# Reading a minibinder interface on a 2'-5'-oligoadenylate synthetase domain

The target was a 2'-5'-oligoadenylate synthetase 1 domain-containing protein from an amniote, possibly just one domain of it. The binding site was a largely hydrophobic surface of helices and loops, with polar and charged side chains around its rim.

Target sequence: MIHWFKTSFANSTEENKFPRLPSSYTVELLTIHLWELAGKPLLFSLVQGMRAVLKLLVRYAEIEVVWHRHYHPKFPIFVKVKQKHTRPFILDPANPTVNVCDTCNAWDEVALVARHSLLKPLFSGVRAEPPWLFTDDW

Starting minibinder, 81 residues: SKEEIEEELREEMEEILEEFNNNPFSDIVDLDDDDDDDDDDGDAKEEARQRFQIGKFKEMLKYNIKYEALDLRIEEEDDDD

Predicted complex (target, then binder):
Amino acid sequence: MIHWFKTSFANSTEENKFPRLPSSYTVELLTIHLWELAGKPLLFSLVQGMRAVLKLLVRYAEIEVVWHRHYHPKFPIFVKVKQKHTRPFILDPANPTVNVCDTCNAWDEVALVARHSLLKPLFSGVRAEPPWLFTDDW
Amino acid sequence: SKEEIEEELREEMEEILEEFNNNPFSDIVDLDDDDDDDDDDGDAKEEARQRFQIGKFKEMLKYNIKYEALDLRIEEEDDDD
Repeated sequence: MIHWFKTSFANSTEENKFPRLPSSYTVELLTIHLWELAGKPLLFSLVQGMRAVLKLLVRYAEIEVVWHRHYHPKFPIFVKVKQKHTRPFILDPANPTVNVCDTCNAWDEVALVARHSLLKPLFSGVRAEPPWLFTDDW
Repeated sequence: SKEEIEEELREEMEEILEEFNNNPFSDIVDLDDDDDDDDDDGDAKEEARQRFQIGKFKEMLKYNIKYEALDLRIEEEDDDD
């Protein structure tokens, strides 16, 4: 049921069905974050970008994303003080009091999914290339 | 069934990859640069390309995570009653 999956990501914010997977919004913010870390390339390899995000998800406990250019200079400081124990941490660019990652409660399982995905044939022989070389340390 | 869902996800991911590799905005950028006035229209084309690429990136990643979670049988475990 292809229709179900395409609309289900929009509807699965409703919940119980996949409470262990990141929300669609969290996934979107991660893809934007990695694209910005790569230097906002005009054209890029989809497989390289996916590999980079999956490698970051393996290391979810190190994820801390704050959109400094989109907020008043003091907002991120206040939010960090209030949410300093939450990881992964991605501040909602539309609401600087919310960590969007809080909708997923099973990040260790997400990391397992990411490791499993990286072993699949889609990524076989794929190595970091510019602009993704920064992921070699991951 | 699980196998039907996985097959549908794989087909969606293959379609997304094909659409991304046939990026309609990549050809436009390469071909036409003689007679454009490149004022504001260049920015609009660039934003459209970015939205296309980021959109496909997000969709592919979402389907991939769901596919692999199903393959690992993580999403649920619970009893159905």

All structures and changes in binding described here were computed, not measured in the lab. At each step, a script edited the best design so far, and the variant was compared with that design. Edits always refer to the binder, whose second helix supplied most of the starting interface.

## 1. Glu46Gln, Lys58Pro, Lys62Leu, Glu68Met

Glu46 grazed target Leu42, Lys58 lay against target Val27 and Glu28, and Lys62 hydrogen-bonded to target Ser24. Glu68 hydrogen-bonded to target His116 and formed a salt bridge with Lys120.

For this variant, expected binding was far weaker, and no reliable pose emerged. Proline may have disrupted the helix, and Leu62 and Met68 could not reproduce the polar bonds, but the effects could not be separated.

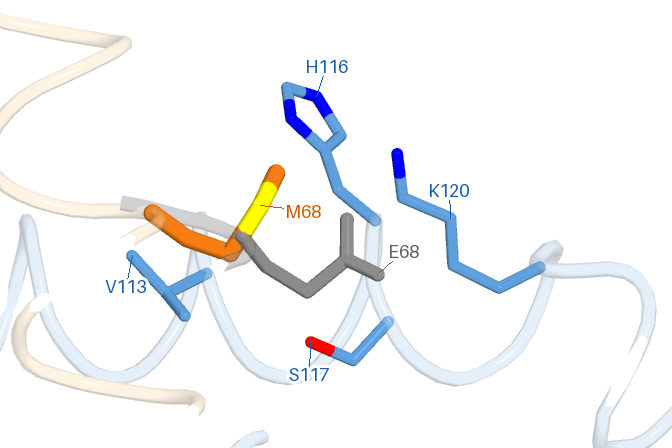
Glu68Met near target His116, Ser117 and Lys120, with the old side chain gray, the new one orange and target residues blue. Only one of the repeated predictions is pictured each time, with dashes for its possible hydrogen bonds; some don't hold up in repeat predictions, and the text doesn't count them.

## 2. Ile65Ala

Ile65, in the second helix, rested against target Leu21.

The variant behaved in the prediction as a severely compromised binder, with no dependable placement. Alanine was probably too short to fill this hydrophobic space.

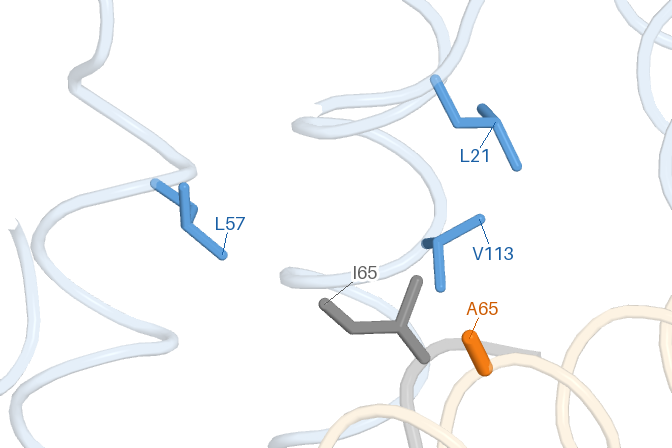
Ile65Ala beside target Leu21, Leu57 and Val113.

## 3. Tyr63Trp

Tyr63, also in the second helix, had no consistent contact with the target.

The edit was classed as strongly reducing predicted affinity, and the pose became uncertain. The contacts did not explain why.

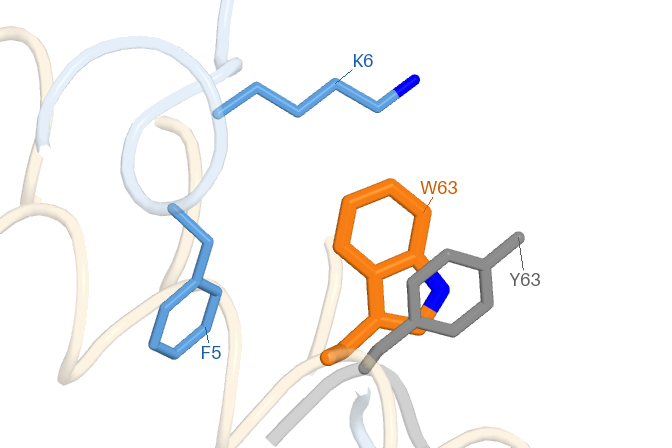
Tyr63Trp with target Phe5 and Lys6.

## 4. Glu8Ile, Glu46Met, Gln50Leu, Leu61Gln

Glu8 had no steady partner, and Glu46 brushed target Leu42. Gln50 lay on target Trp35, while Leu61 sat among target Val27, Val53 and Leu54.

The computed verdict for binding was major impairment, without a credible pose. Placing a polar amide in the hydrophobic cluster at position 61 was a plausible cause, though not an isolated one.

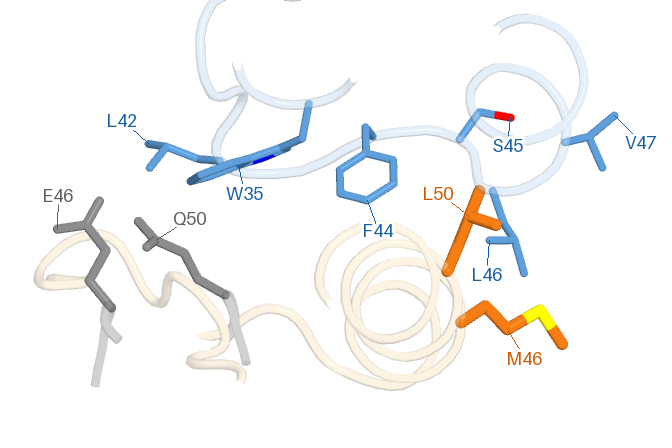
Gln50Leu and Glu46Met, overlaid on the earlier design's pose, near target Trp35, Leu42 and Phe44.

## 5. Leu61Met

Here only Leu61 changed, within that cluster of target Val27, Val53 and Leu54.

Predicted binding was better, and this variant became the best design so far. Met61 kept target Val53 and Leu54, gave up Val27, and reached Thr31 and Met50. Binder Ile54 gained target Ile32 and binder Phe57 gained target Trp132, although binder Arg49 and Gln53 lost hydrogen bonds to the target's Leu42 backbone. Flexible, unbranched methionine probably fitted the pocket better while remaining hydrophobic.

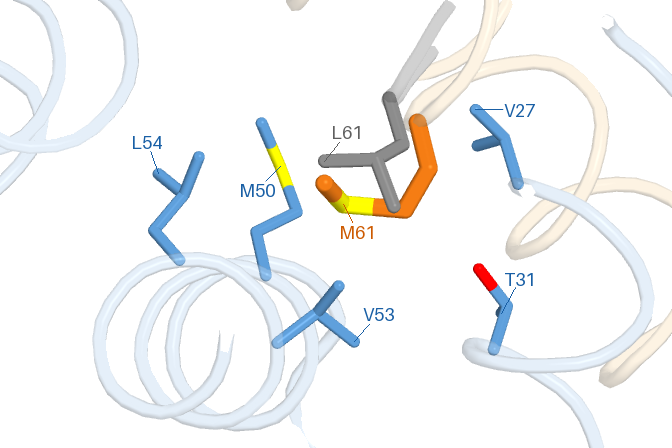
Leu61Met among target Val27, Thr31, Met50, Val53 and Leu54.

## 6. Asn23Tyr

Asn23, in a binder loop, only skimmed target Leu43.

When it came to this edit, modelled binding stayed about where it was, and the edit was not kept. Tyr23 found no lasting partner, so its ring apparently added nothing.

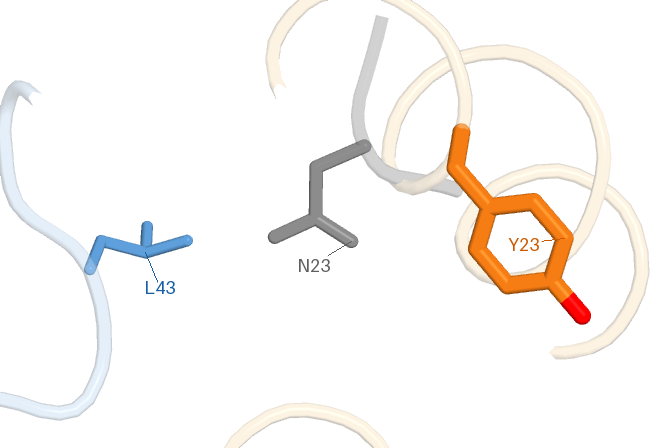
Asn23Tyr near target Leu43.

## 7. Phe20Tyr, Val29Leu, Tyr63His, Asp71Glu

Phe20, in the first helix, lay against target Phe44 and Leu46. Val29 and Tyr63 had no steady contacts. Asp71 hydrogen-bonded to target His116 and paired with Lys120.

Binding was expected to be weaker than for the best design so far. Tyr20 traded packing on target Phe44 for a hydrogen bond to its backbone, Leu29 reached target Leu43, His63 remained unengaged, and Glu71 kept only the salt bridge. The contacts with target Thr31, Ile32 and Trp132 gained in step 5 disappeared, which may have outweighed the additions.

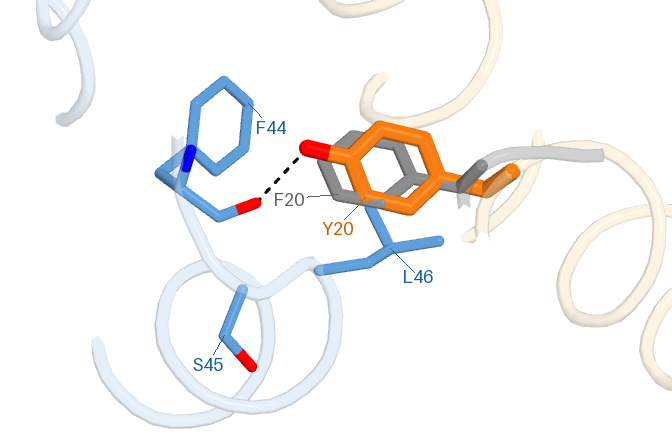
Phe20Tyr beside target Phe44, Ser45 and Leu46.

## 8. Ile5Glu, Phe57Trp, Met61Ala, Glu75Lys

Ile5 had no regular partner, and Glu75 grazed target His116. Phe57 was surrounded by target residues including Phe44, Leu46, Gly49, Met50 and Val53, with binder Met61 packed alongside.

In the model, this variant behaved as a much poorer binder and found no trustworthy pose. Tryptophan may have overfilled one pocket while alanine emptied the next, but neither was tested alone.

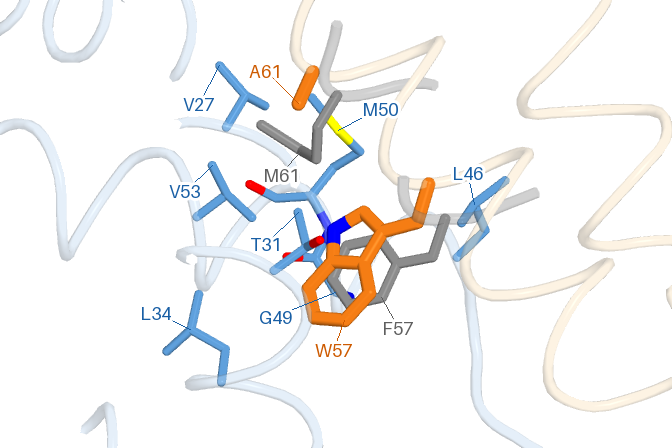
Phe57Trp and Met61Ala among target Thr31, Leu46, Gly49, Met50 and Val53.

## 9. Lys2Leu, Phe20Trp, Gln50Arg, Asp79Ala

Lys2 and Asp79 had no steady target contacts. Phe20 rested on target Phe44 and Leu46, and Gln50 on target Trp35 and Leu42.

The set was classed as enhancing predicted affinity, and all four edits were carried forward. Trp20 retained both partners, while Leu2 and Ala79 remained unengaged. Arg50 kept its packing and added a hydrogen bond to the target's Lys40 backbone, and binder Gln53 regained its bond to target Leu42. Arginine's reach and tryptophan's broader ring may both have helped, but neither could be credited alone.

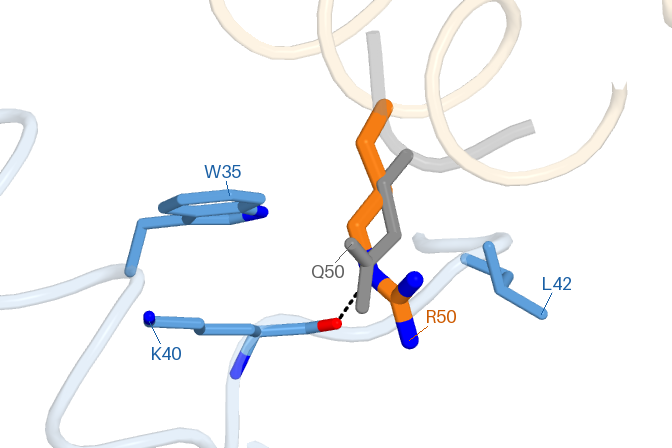
Gln50Arg with target Trp35, Lys40 and Leu42.

## 10. Ala69Ile

Ala69, late in the second helix, touched target Leu21 and Val113.

The predicted verdict was impairment. Ile69 kept both partners, and binder Glu68 and Arg73 gained polar bonds to target His116 and Glu109, respectively. However, binder Ile65 lost target Leu21, and binder Lys66 lost target Glu14 and Phe18. The bulkier side chain probably pushed its neighbours off the surface.

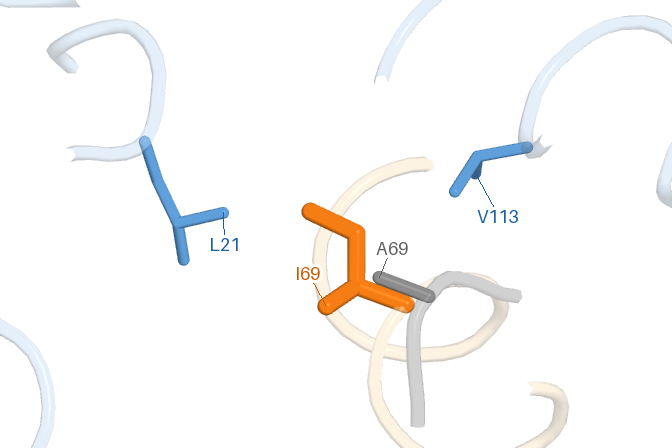
Ala69Ile beside target Leu21 and Val113.

## 11. Ile54Val

Binder Ile54 lay against target Ile32 and Trp35.

Modelled binding was about equal to that of the best design so far, which stayed unchanged. Val54 held target Trp35 but lost Ile32, while binder Phe57 picked up Trp35, perhaps compensating for the missing methyl group.

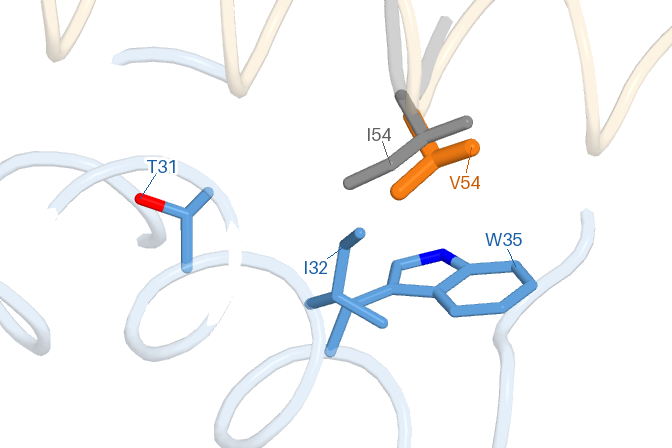
Ile54Val near target Thr31, Ile32 and Trp35.

## 12. Asp71Glu

Asp71 linked the binder to target His116 by a hydrogen bond and to target Lys120 by a salt bridge.

With this edit, predicted binding held roughly steady, and Asp71 was retained. Glu71 preserved the salt bridge, and binder Glu68 took over hydrogen bonding to target His116. Either acid apparently served, suggesting that this edit alone had not caused the decline in step 7.

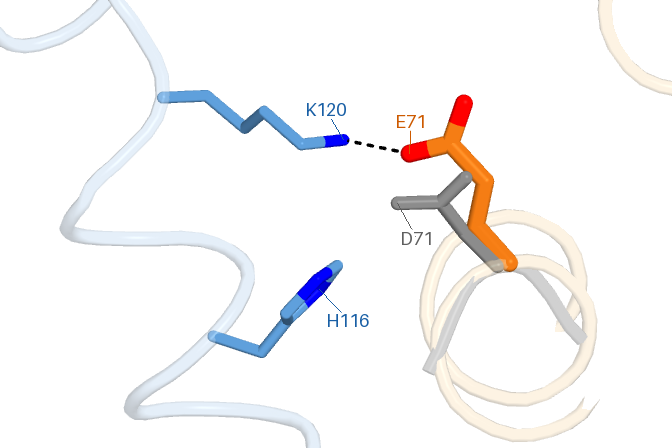
Asp71Glu with target His116 and Lys120.

## 13. Ile65Leu

By now, Ile65 contacted target Leu21, Val27 and Leu57.

Expected binding was on par with the best design so far, so Ile65 stayed. Leu65 kept target Val27 and Leu57 but lost Leu21, and binder Met61 lost target Thr31. Taken with step 2, this suggested that hydrophobic bulk mattered more than branching.

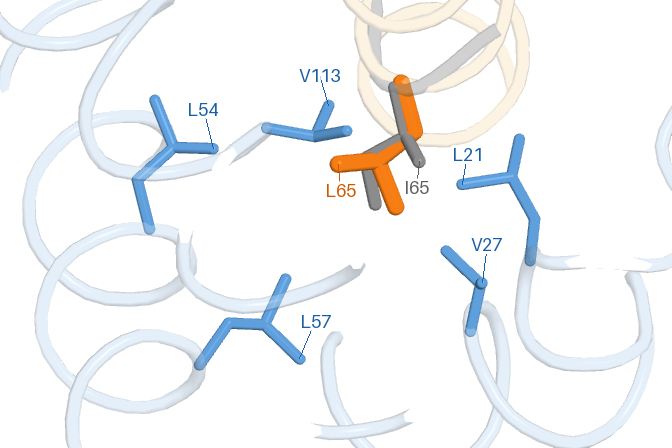
Ile65Leu among target Leu21, Val27 and Leu57.

## 14. Leu9Asn, Leu17Ile, Glu68Asp, Asp71Ser

Leu9 and Leu17 lightly touched target Phe18 and Leu46, respectively. Glu68 and Asp71 both lay at target His116 and formed salt bridges with target Lys120.

The variant behaved computationally as a far weaker binder, with no settled pose. Shortening one acid and removing the other may have released target Lys120, though the first-helix edits could also have disturbed the fold.

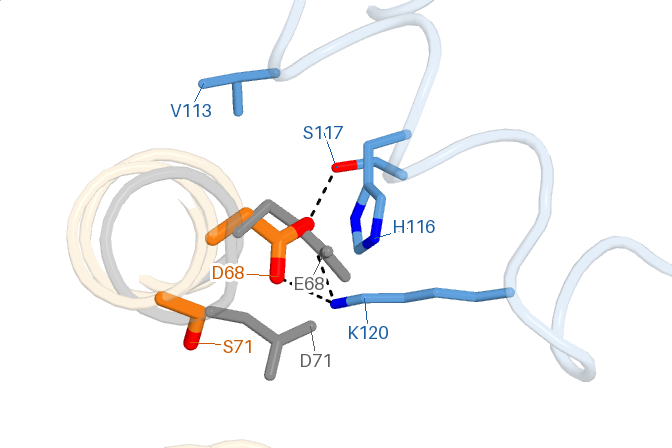
Glu68Asp and Asp71Ser near target His116, Ser117 and Lys120.

## 15. Ile54Leu

This step returned to binder Ile54 and its partners, target Ile32 and Trp35.

The edit was classed as roughly neutral for predicted affinity and was not adopted. Leu54 kept both contacts. As with valine, the position seemed to tolerate a different aliphatic shape.

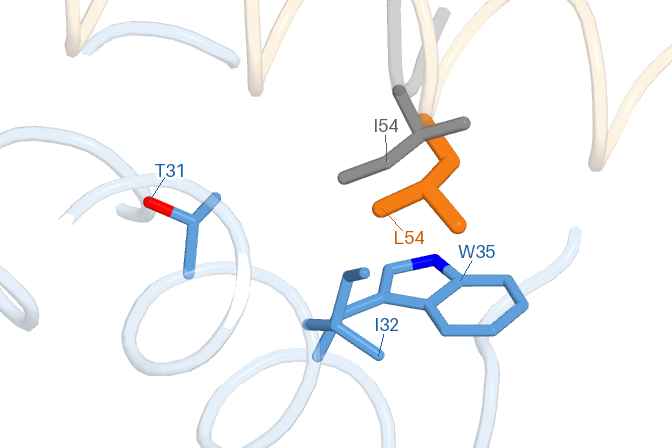
Ile54Leu beside target Thr31, Ile32 and Trp35.

## 16. Asn64Ser, Lys66Ala, Tyr67Phe, Leu72Val

Asn64 lay on target Met50 and hydrogen-bonded to Ser117. Lys66 paired with target Glu14 and touched Phe18. Tyr67 grazed target Lys120, and Leu72 covered target Leu112, Val113 and His116.

The modelled verdict was weaker binding. Ser64 scarcely reached its partners, Phe67 had none, and Val72 kept only target His116. Ala66 lost the salt bridge and met target Phe5 and Phe9 instead. These and other new contacts near the target's N-terminus apparently failed to repay what the shorter side chains gave up.

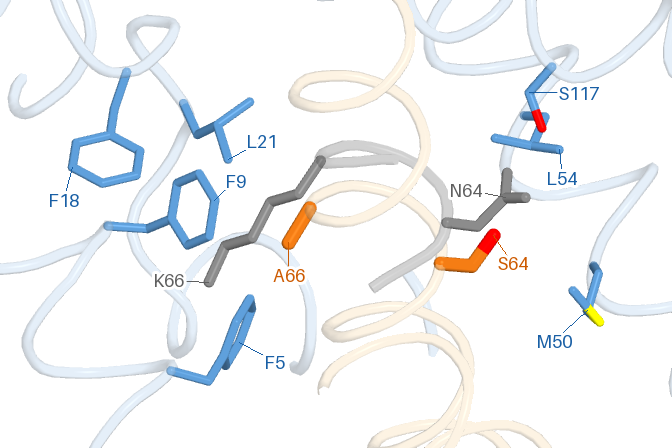
Lys66Ala and Asn64Ser with target Phe5, Phe9, Phe18, Met50 and Ser117.

## 17. Gln53Leu, Glu68Asp, Ala69Met, Leu72Asn

Gln53 hydrogen-bonded to the target's Leu42 backbone, and Glu68 paired with target Lys120. Ala69 touched target Leu21 and Val113, while Leu72 covered target Leu112, Val113 and His116.

Predicted binding was much worse, and no convincing pose formed. A lost hydrogen bond, a shortened acid, crowding at position 69 and polarity at position 72 were all possible contributors.

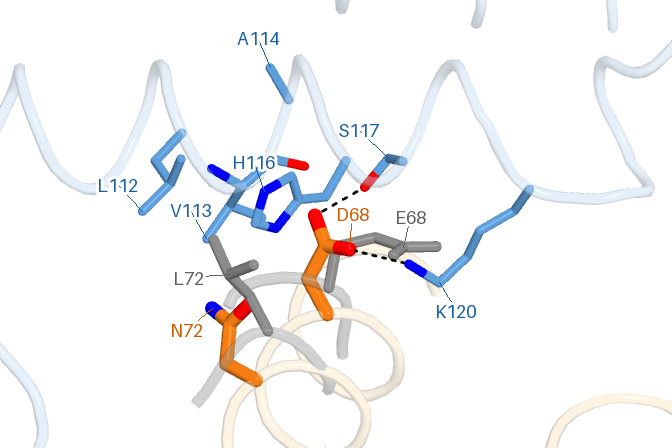
Glu68Asp and Leu72Asn near target Leu112, Val113, His116 and Lys120.

## 18. Ile65Gly, Glu68Arg, Asp71Glu, Leu72Glu

Ile65 packed against target Leu21, Val27 and Leu57, and Leu72 against target Leu112, Val113 and His116. Glu68 and Asp71 shared target Lys120.

Here computed binding fell sharply, leaving the pose unresolved. Glycine removed bulk that had seemed necessary in step 2, Arg68 could have repelled target Lys120, and Glu72 brought charge to a hydrophobic patch. Only Asp71Glu had been tried alone, with little effect.

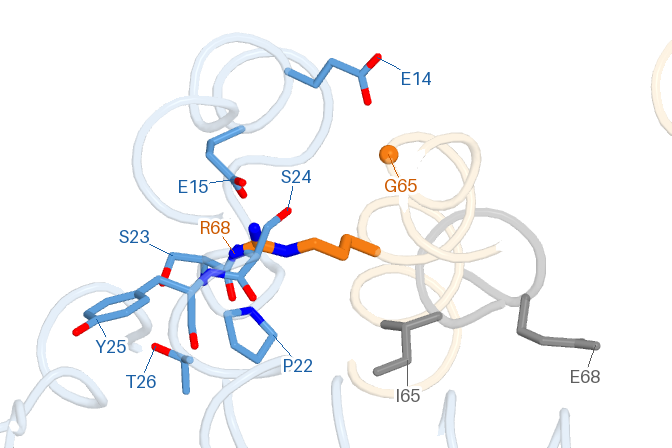
Glu68Arg and Ile65Gly, overlaid on the earlier design's pose, with target Glu14, Glu15 and Pro22 through Thr26.

## 19. Arg50Lys, Gln53Phe, Asn64Gln, Ala69Val

Arg50 and Gln53 hydrogen-bonded to the target backbone at Lys40 and Leu42, respectively. Asn64 bonded to target Ser117, and Ala69 touched target Leu21 and Val113.

For this variant, expected binding was far weaker, with no reliable pose. The edits put three hydrogen bonds at risk and enlarged position 69, but their individual costs remained unknown.

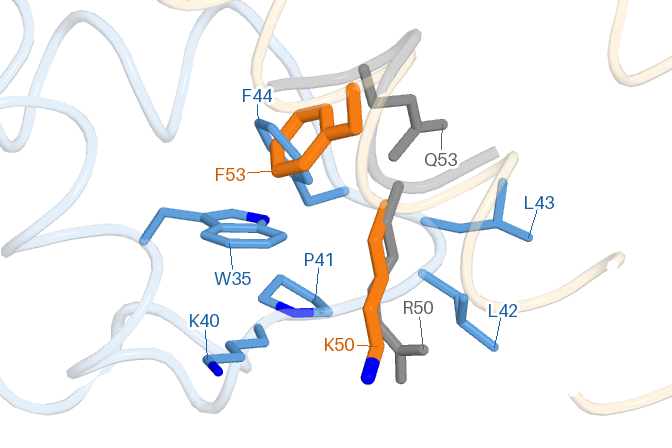
Arg50Lys and Gln53Phe, overlaid on the earlier design's pose, near target Trp35 and Lys40 through Phe44.

## What the predictions favored

The best design overall came from step 9 and carried Lys2Leu, Phe20Trp, Gln50Arg, Leu61Met and Asp79Ala. It was predicted to bind better than the start, with a confidently modelled interface.

Final sequence: SLEEIEEELREEMEEILEEWNNNPFSDIVDLDDDDDDDDDDGDAKEEARRRFQIGKFKEMMKYNIKYEALDLRIEEEDADD

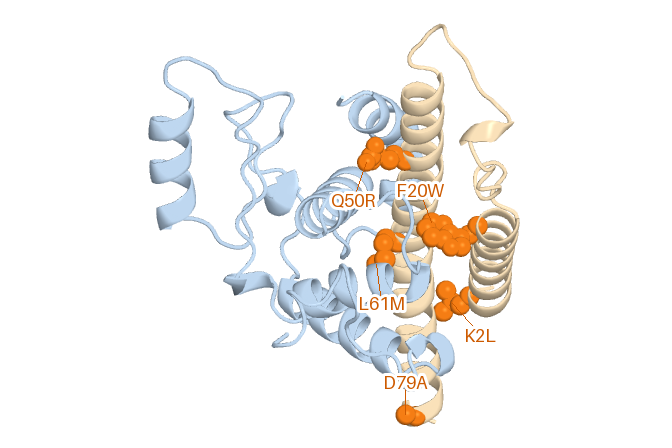
The final complex, with the target pale blue, the binder pale orange and side chains that differ from the start as orange spheres.

The predictions favored a hydrophobic centre on the binder's second helix: Phe57 in the pocket around target Leu46, Met50 and Val53, methionine at 61, and isoleucine or leucine at 65. Binder position 54 accepted isoleucine, leucine or valine against target Trp35, while position 69 did best with alanine. Binder Trp20 on target Phe44 and Leu46, and binder Leu72 on target Leu112 and Val113, extended the packing, though neither was tested alone.

Around this centre, the favored design used Arg50 and Gln53 to hydrogen-bond to the target's loop backbone, Asn64 to reach target Ser117, and Lys66 to pair with target Glu14. It presented Glu68 and either acid at 71 to target Lys120. These polar preferences rested mostly on combined edits.

The clearest things to avoid were alanine at binder position 65, isoleucine's bulk at 69 and, for unexplained reasons, tryptophan at 63. More tentatively, the predictions argued against proline within the helix, small or polar side chains at 61 and 72, and shortening or replacing the acid at 68.